# Fitting a minibinder to the ribonuclease P protein

A tyrosine on a loop, just past the end of a strand, was the landmark of this site on the ribonuclease P protein component from Sphingobacteriaceae. The binder was a helical miniprotein of 80 residues. Every structure and binding effect described here was predicted by computation, not measured.

Target sequence: MNTFKKEERLCSKKLIGELLQNGSSFLVYPFRVVWVNQPADLPRPFPAQILISVSKKRFKRANKRNYIKRLVREAYRVNKQEFLYHSLEEQNMAVAFMCSYIGNEIFTYTELEKKLKLLLERLKKEVVKSLPKV

Starting binder: GYAGLTLDQYEAIIKEFIRTGKTPLAEVLMFNEAFWDNVGAIKDLSEEQIARAEYIADLAAAEVKRAREQERRENLRRNQ

In silico complex, binder last:
Amino acid sequence: MNTFKKEERLCSKKLIGELLQNGSSFLVYPFRVVWVNQPADLPRPFPAQILISVSKKRFKRANKRNYIKRLVREAYRVNKQEFLYHSLEEQNMAVAFMCSYIGNEIFTYTELEKKLKLLLERLKKEVVKSLPKV
Amino acid sequence: GYAGLTLDQYEAIIKEFIRTGKTPLAEVLMFNEAFWDNVGAIKDLSEEQIARAEYIADLAAAEVKRAREQERRENLRRNQ
């Protein structure tokens, strides 16, 4: 059962600010990712919180931005458990990230899903690499 | 600014920032925002151009980290 609940969405303005000021970033075109570790010392219902963003500069009409967001949400919903959550839960880690669509053309769902899977694998590796080894 | 440059120019600039290790955080962040705007504006990126942009993004992320640490150390020194 693949769900996407409110608690999986990054909504805290404080956390978004922290992410924008101090987050680590990478590119898996057409996605720009900015991410931060979240503290693991408190129970969390989900190991990740995501904010999906689409550029108003490149997509001036809201219906196009909303369409892209829907595609990204669906690709995330069906892939997050296998490609991100399982590893984070095994490592007792949590992450907050912004997934920004920066391309100026709309990918097909198939290509977008392919790139999102690569993005989740990269994020998984980056979060694990950030662990202190002492 | 850094608006409207080629991928080759962005790569050369970020490599120079890394080589000197002295570029202030504000300038690195200004470079980074211009680079992201540029990547988003390029139509019909080839596979090679995508890989190049991804590499430059990694260099920029490393340089942002270096510049943040330098600014953090500078702020601590002032507070002593």

Each mutant was made from the parent sequence, meaning the best binder up to that point. All mutations were in the binder.

## 1. Asp44 to Gly

Asp44 sat in a loop, close to the like charge of target Glu105. Mutation to Gly was flagged as a large predicted affinity gain, and this became the parent sequence. Gly44 only grazed Glu105, so relief of charge repulsion was the likely benefit.

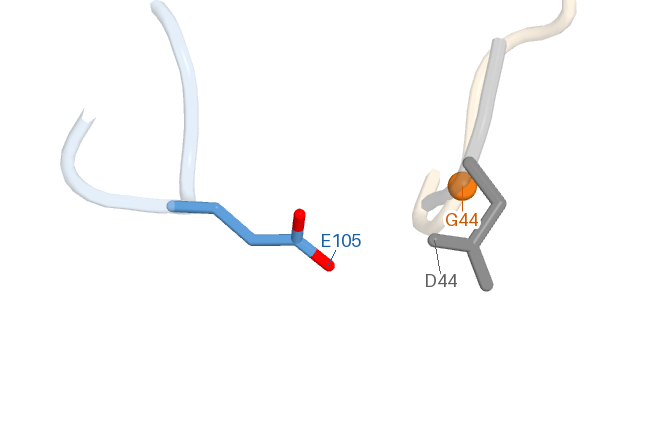
Asp44 to Gly near target Glu105, with the old side chain gray, the new orange and target residues blue. Dashes in these pictures mark polar contacts in a single prediction; the text follows the consensus of the predictions, so the two can differ.

## 2. Glu33 to Tyr, Lys43 to His, Glu54 to Val

Glu33 in helix 2 had no steady partner, and loop residue Lys43 brushed target Asn104. Glu54 in helix 3 lay against target Leu27 and hydrogen-bonded to the target's Tyr29 backbone. With these mutations, affinity was expected to fall sharply. No reliable pose emerged; losing the Glu54 bond was one possible cause.

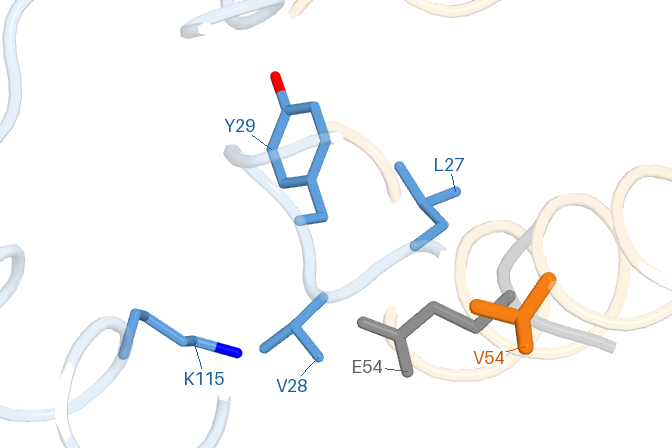
Glu54 to Val beside target Leu27, Val28 and Tyr29.

## 3. Glu54 to Gly

This mutation removed only the side chain that met target Leu27 and Tyr29. Relative to the parent sequence, the mutant was predicted to bind far worse. Gly54 scarcely reached Leu27, binder Ala57 lost its Leu27 contact, and binder Asp37 lost a salt bridge to target Arg58. Glu54 probably helped seat the binder, though glycine may also have weakened the helix.

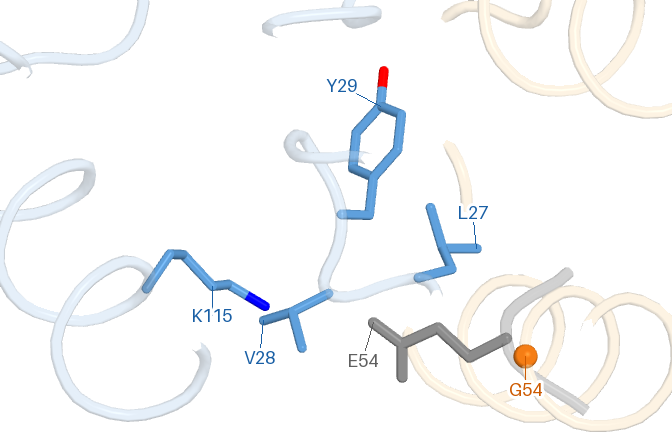
Glu54 to Gly beside target Leu27, Val28 and Tyr29.

## 4. Asp37 to Trp, Ile42 to Thr, Ile50 to Trp

Asp37 in helix 2 paired with target Lys57 and Arg58, loop residue Ile42 made a backbone hydrogen bond to target Asn104, and Ile50 in helix 3 rested on target Tyr29. The modelled mutant performed far worse than the parent sequence. It could not be placed confidently, perhaps through lost charge pairing or added bulk.

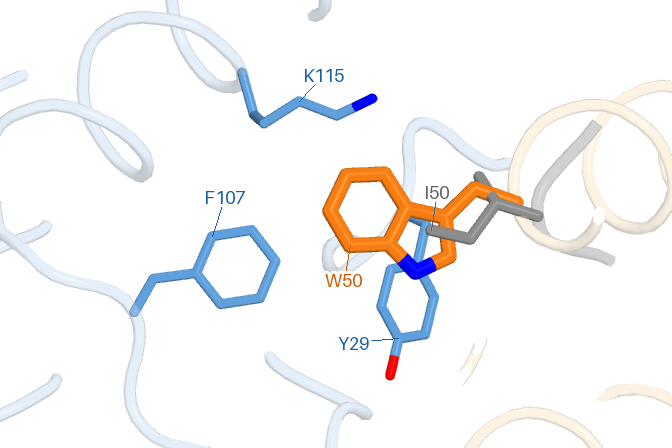
Ile50 to Trp with target Tyr29, Phe107 and Lys115.

## 5. Lys43 to Gly, Ile50 to Met, Glu54 to Gln

Lys43 skimmed target Asn104, while Ile50 and Glu54 both engaged target Tyr29. Computed affinity turned out much lower. The substitutions at 50 and 54 looked mild, but without a dependable pose the cause stayed unresolved.

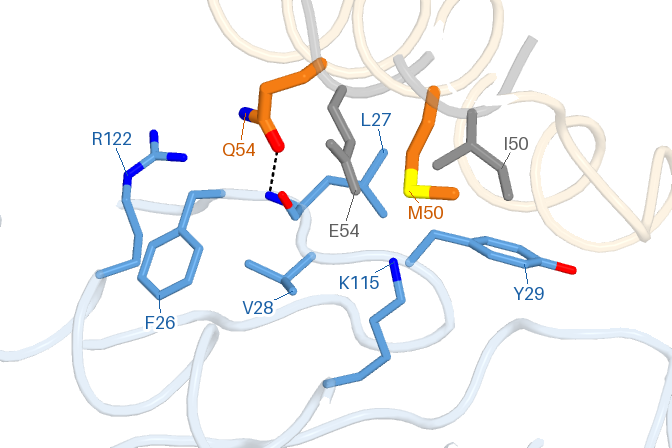
Glu54 to Gln and Ile50 to Met around target Leu27 and Tyr29.

## 6. Trp36 to Ile, Ala41 to Ser, Ile42 to Lys

In helix 2, Trp36 covered target Leu27, Arg32 and Ile102, and Ala41 grazed target Arg58 and Asn104. The Ile42 backbone bonded to Asn104. In the prediction, the combination seemed to favor complex formation, and it became the parent sequence.

Ile36 kept the Arg32 and Ile102 contacts. Ser41 gained a backbone hydrogen bond to Asn104, while Lys42 only brushed that residue and target Tyr29. Binder Gly40 now bonded to Asn104 backbone to backbone, and binder Lys43 settled against target Asn104 and Glu105. A closer fit to this target loop may explain the gain, though no single mutation could be credited.

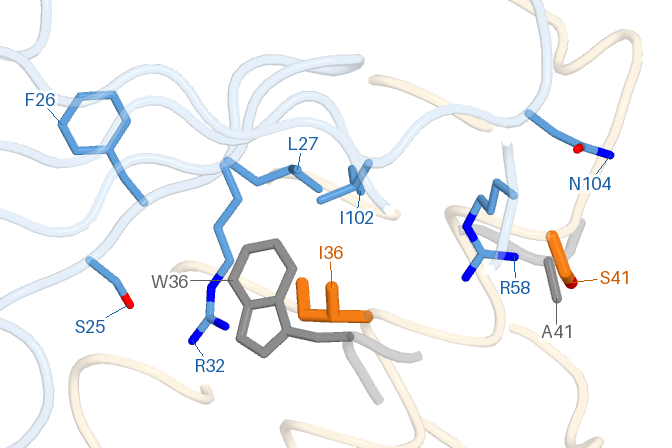
Trp36 to Ile and Ala41 to Ser with target Arg32, Ile102 and Asn104.

## 7. Ala62 to Gln

Ala62 in helix 3 had no lasting target contact. Mutation to Gln registered as roughly neutral for predicted affinity and was not kept. Gln62 found no partner either, presumably lying outside the interface.

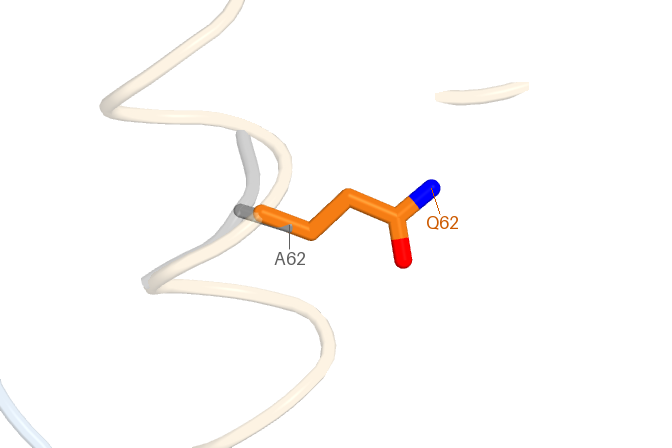
Ala62 to Gln, with no target residue near enough to draw.

## 8. Lys42 to Ile, Ala57 to Leu, Asp58 to His

Lys42 lightly touched target Tyr29 and Asn104. In helix 3, Ala57 sat against target Leu27, and Asp58 formed a salt bridge with target Arg122. With all three replaced, affinity was expected to drop steeply. No convincing pose remained, possibly reflecting crowding at Leu27 or the missing acid.

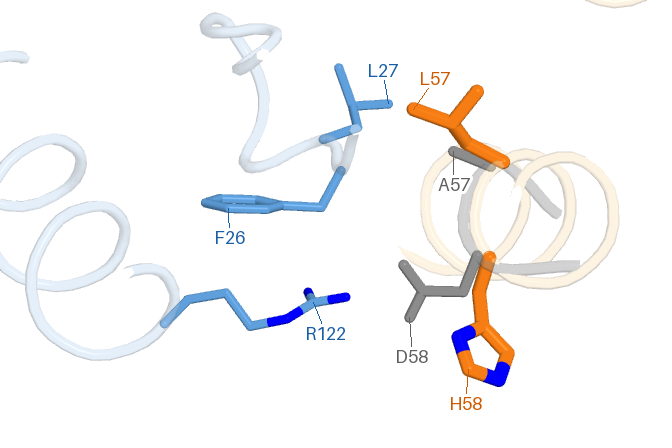
Ala57 to Leu and Asp58 to His with target Phe26, Leu27 and Arg122.

## 9. Lys42 to Asn, Leu45 to Pro, Arg68 to Asn

In the loop, Lys42 made only glancing contacts and Leu45 leaned on target Tyr29. Arg68 in helix 3 lay against target Asn22 and hydrogen-bonded to the target backbone at Gln21 and Gly23. The mutant was predicted to bind far worse than the parent sequence. Its placement was uncertain; proline may have distorted the loop, or Asn68 fallen short.

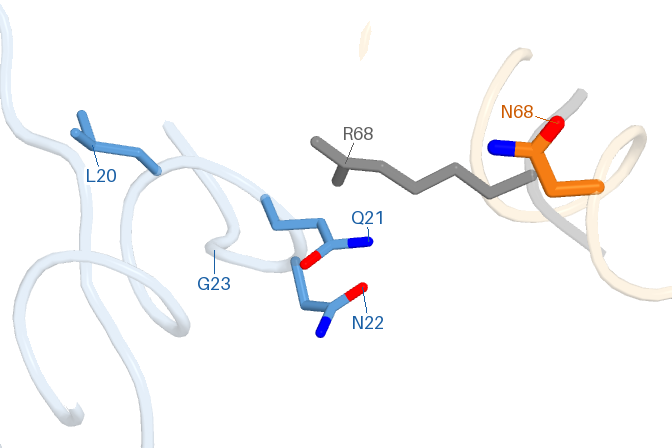
Arg68 to Asn, overlaid on the parent pose, near target Gln21, Asn22 and Gly23.

## 10. Arg68 to Met

Here Arg68, with its hold on target Gln21 through Gly23, was replaced alone. The Met form performed worse than the parent sequence in the calculation. Met68 just grazed Gln21 and Asn22, and binder Gly44 lost its backbone bond to target Glu105, although binder Lys65 engaged target Ser24. The likely cost was the loss of arginine's hydrogen-bond donors.

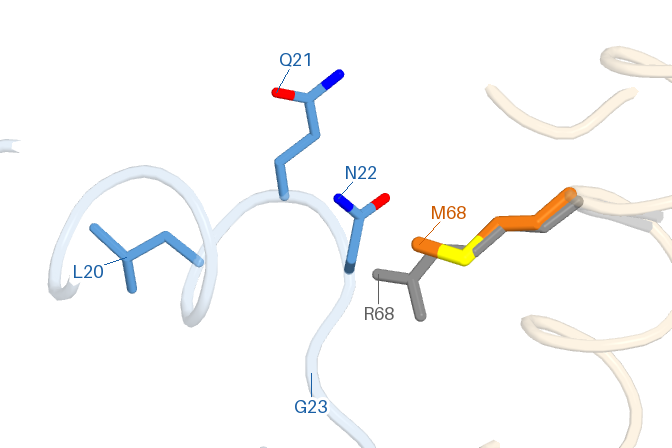
Arg68 to Met near target Gln21, Asn22 and Gly23.

## 11. Arg68 to Ile

The same backbone-binding arginine was exchanged for a branched hydrophobe. Computed affinity came out much lower. Ile68 retained only a faint contact with target Gln21, and binder Lys65 and Gly44 changed as before. Isoleucine also lacks side-chain donors, and its shorter reach may explain the larger loss.

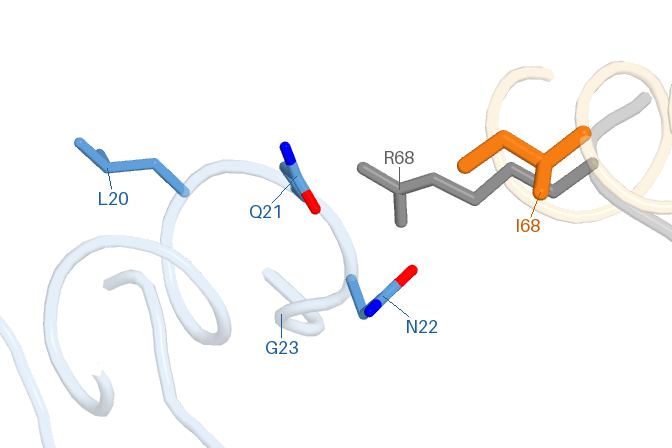
Arg68 to Ile near target Gln21, Asn22 and Gly23.

## 12. Glu54 to Asp, Ala57 to Ile, Ala61 to Glu

Along helix 3, Glu54 contacted target Leu27, Val28 and Tyr29, Ala57 met Leu27, and Ala61 brushed target Ser25. These mutations appeared to disfavor the modelled complex strongly. No trustworthy pose was found. The shorter acid might have missed Tyr29, or the larger side chains crowded the target strand.

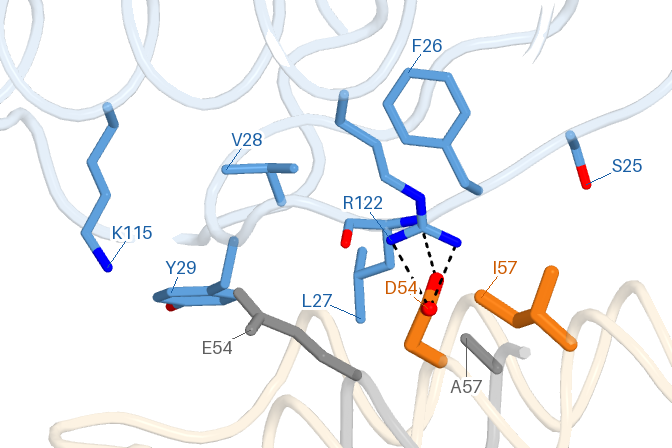
Glu54 to Asp and Ala57 to Ile with target Leu27, Val28 and Tyr29.

## 13. Ala61 to Arg

Ala61 made only slight contact with target Ser25. Mutation to Arg was flagged as a large predicted affinity loss. The binder had no well-defined position, suggesting too little room for arginine, or perhaps repulsion from target Arg122.

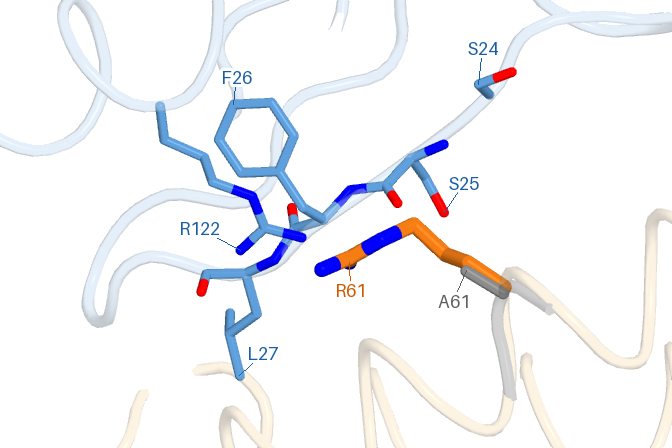
Ala61 to Arg, overlaid on the parent pose, near target Ser25, Phe26 and Arg122.

## 14. Gly40 to Ile

Gly40 in helix 2 made backbone hydrogen bonds to target Arg58 and Asn104. With Ile there, affinity was expected to decrease greatly. Ile40 kept the Arg58 bond and reached target Ile102, but lost Asn104. Binder Asp37 lost its Arg58 salt bridge, and binder Lys43 and Gly44 lost their hold on target Glu105. The added bulk probably wedged the surfaces apart.

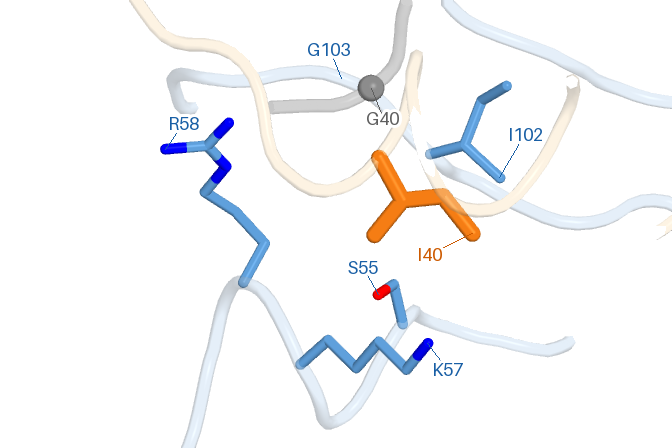
Gly40 to Ile among target Arg58, Ile102 and Gly103.

## 15. Lys42 to Met

Lys42 skirted target Tyr29 and Asn104. The Met mutant was predicted to bind about as well as the parent sequence, which was retained. Met42 and binder Gly40 gained backbone bonds to Asn104, but binder Lys43 and Gly44 lost contacts with that target loop, apparently an even trade.

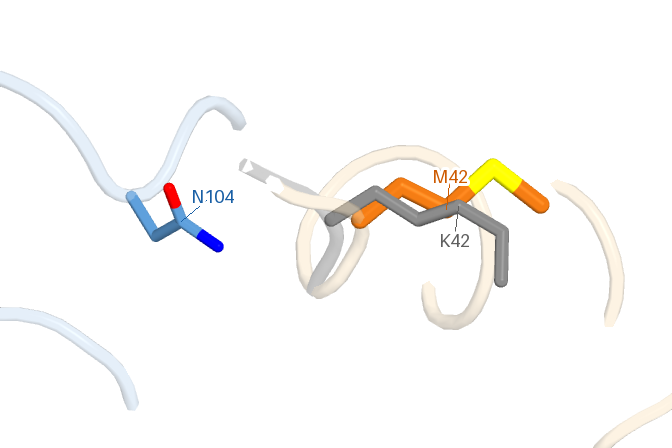
Lys42 to Met beside target Asn104.

## 16. Val39 to Phe, Gly44 to Tyr, Glu54 to Arg

Val39 in helix 2 rested on target Tyr29, the Gly44 backbone bonded to target Glu105, and Glu54 spanned target Leu27 through Tyr29. This form fared far worse than the parent sequence in the prediction. No clear pose resulted, with aromatic bulk and charge reversal both plausible causes.

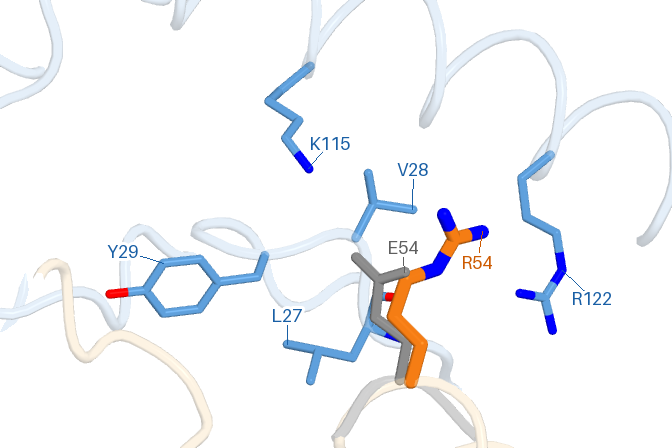
Glu54 to Arg, overlaid on the parent pose, near target Tyr29, Lys115 and Arg122.

## 17. Asp58 to Ile

Asp58 supplied the salt bridge to target Arg122. Following mutation to Ile, computed affinity was much lower. The binder could not be located reliably, which suggested that this charge pair helped anchor helix 3.

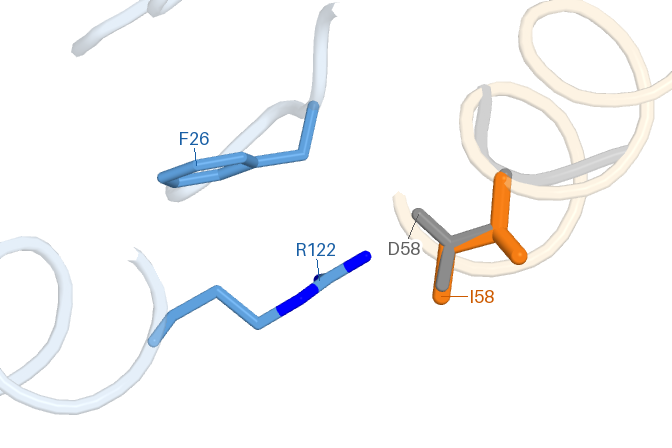
Asp58 to Ile, overlaid on the parent pose, near target Phe26 and Arg122.

## 18. Lys43 to Tyr

Lys43 lay across target Asn104 and Glu105. Tyr seemed to leave predicted complex formation unaffected and was not carried forward. It touched the same residues, so packing here apparently did not require a positive charge.

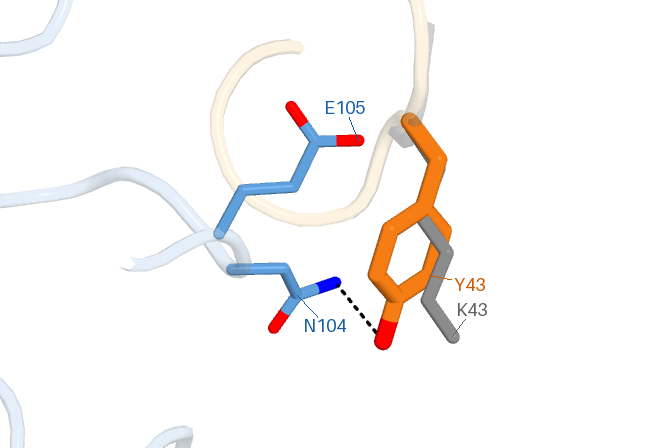
Lys43 to Tyr beside target Asn104 and Glu105.

## 19. Asp37 to Tyr, Gly40 to Trp, Arg68 to Gln

Asp37 paired with target Lys57 and Arg58, Gly40 bonded to target Arg58 and Asn104, and Arg68 held the target's Gln21 and Gly23 backbone. The combination registered as a large predicted affinity loss. It gave no credible pose. Earlier single mutants made positions 40 and 68 suspects, and the lost acid may have contributed.

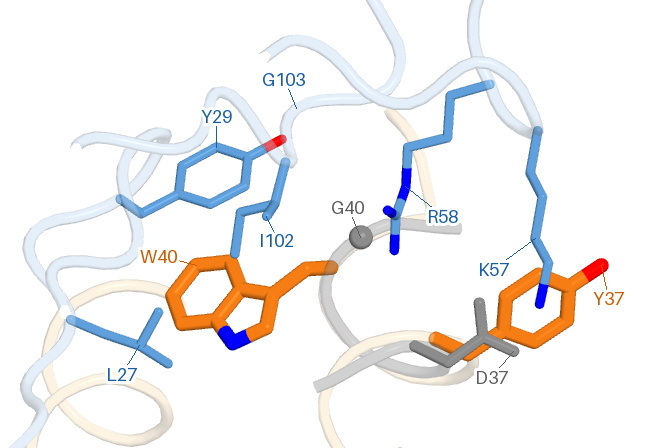
Gly40 to Trp and Asp37 to Tyr with target Lys57, Arg58 and Ile102.

## What this target wants

The best design was mutant 6, carrying Trp36 to Ile, Ala41 to Ser, Ile42 to Lys and Asp44 to Gly. It was predicted to bind far better than the start, with a confidently modelled interface.

Final binder: GYAGLTLDQYEAIIKEFIRTGKTPLAEVLMFNEAFIDNVGSKKGLSEEQIARAEYIADLAAAEVKRAREQERRENLRRNQ

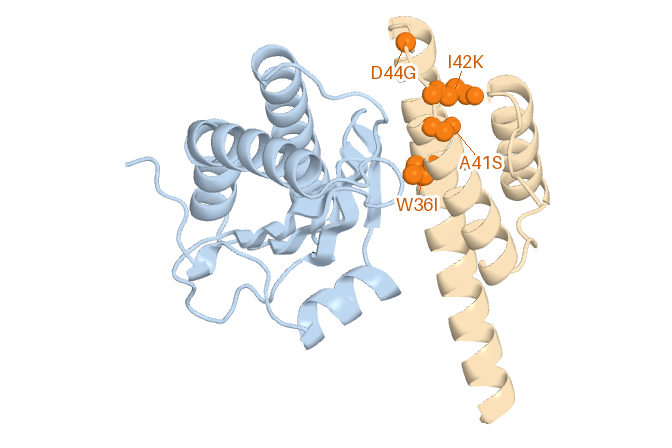
The final complex, with the target pale blue, the binder pale orange and side chains that differ from the start as orange spheres.

In binder helix 3, the predictions favored Glu54 for the target's Tyr29 backbone, Asp58 opposite target Arg122, and Arg68 as a long donor to the target backbone at Gln21 and Gly23. Small Ala61 was preferred to arginine. Single mutants supported each of these choices.

In helix 2 and the following loop, they favored Gly40 for close backbone approach, and Gly44 over an acid beside target Glu105. Binder positions 42, 43 and 62 tolerated the single substitutions tried.

Other preferences rested on contacts and combined mutations: acidic Asp37 facing target Lys57 and Arg58, hydrophobic Ile36 on target Arg32 and Ile102, Ser41 beside target Asn104, small Ala57 on target Leu27, and aliphatic Val39, Leu45 and Ile50 around target Tyr29. Overall, the predictions argued against placing like charges together, trading polar anchors for hydrophobes, and adding bulk where the two chains ran close.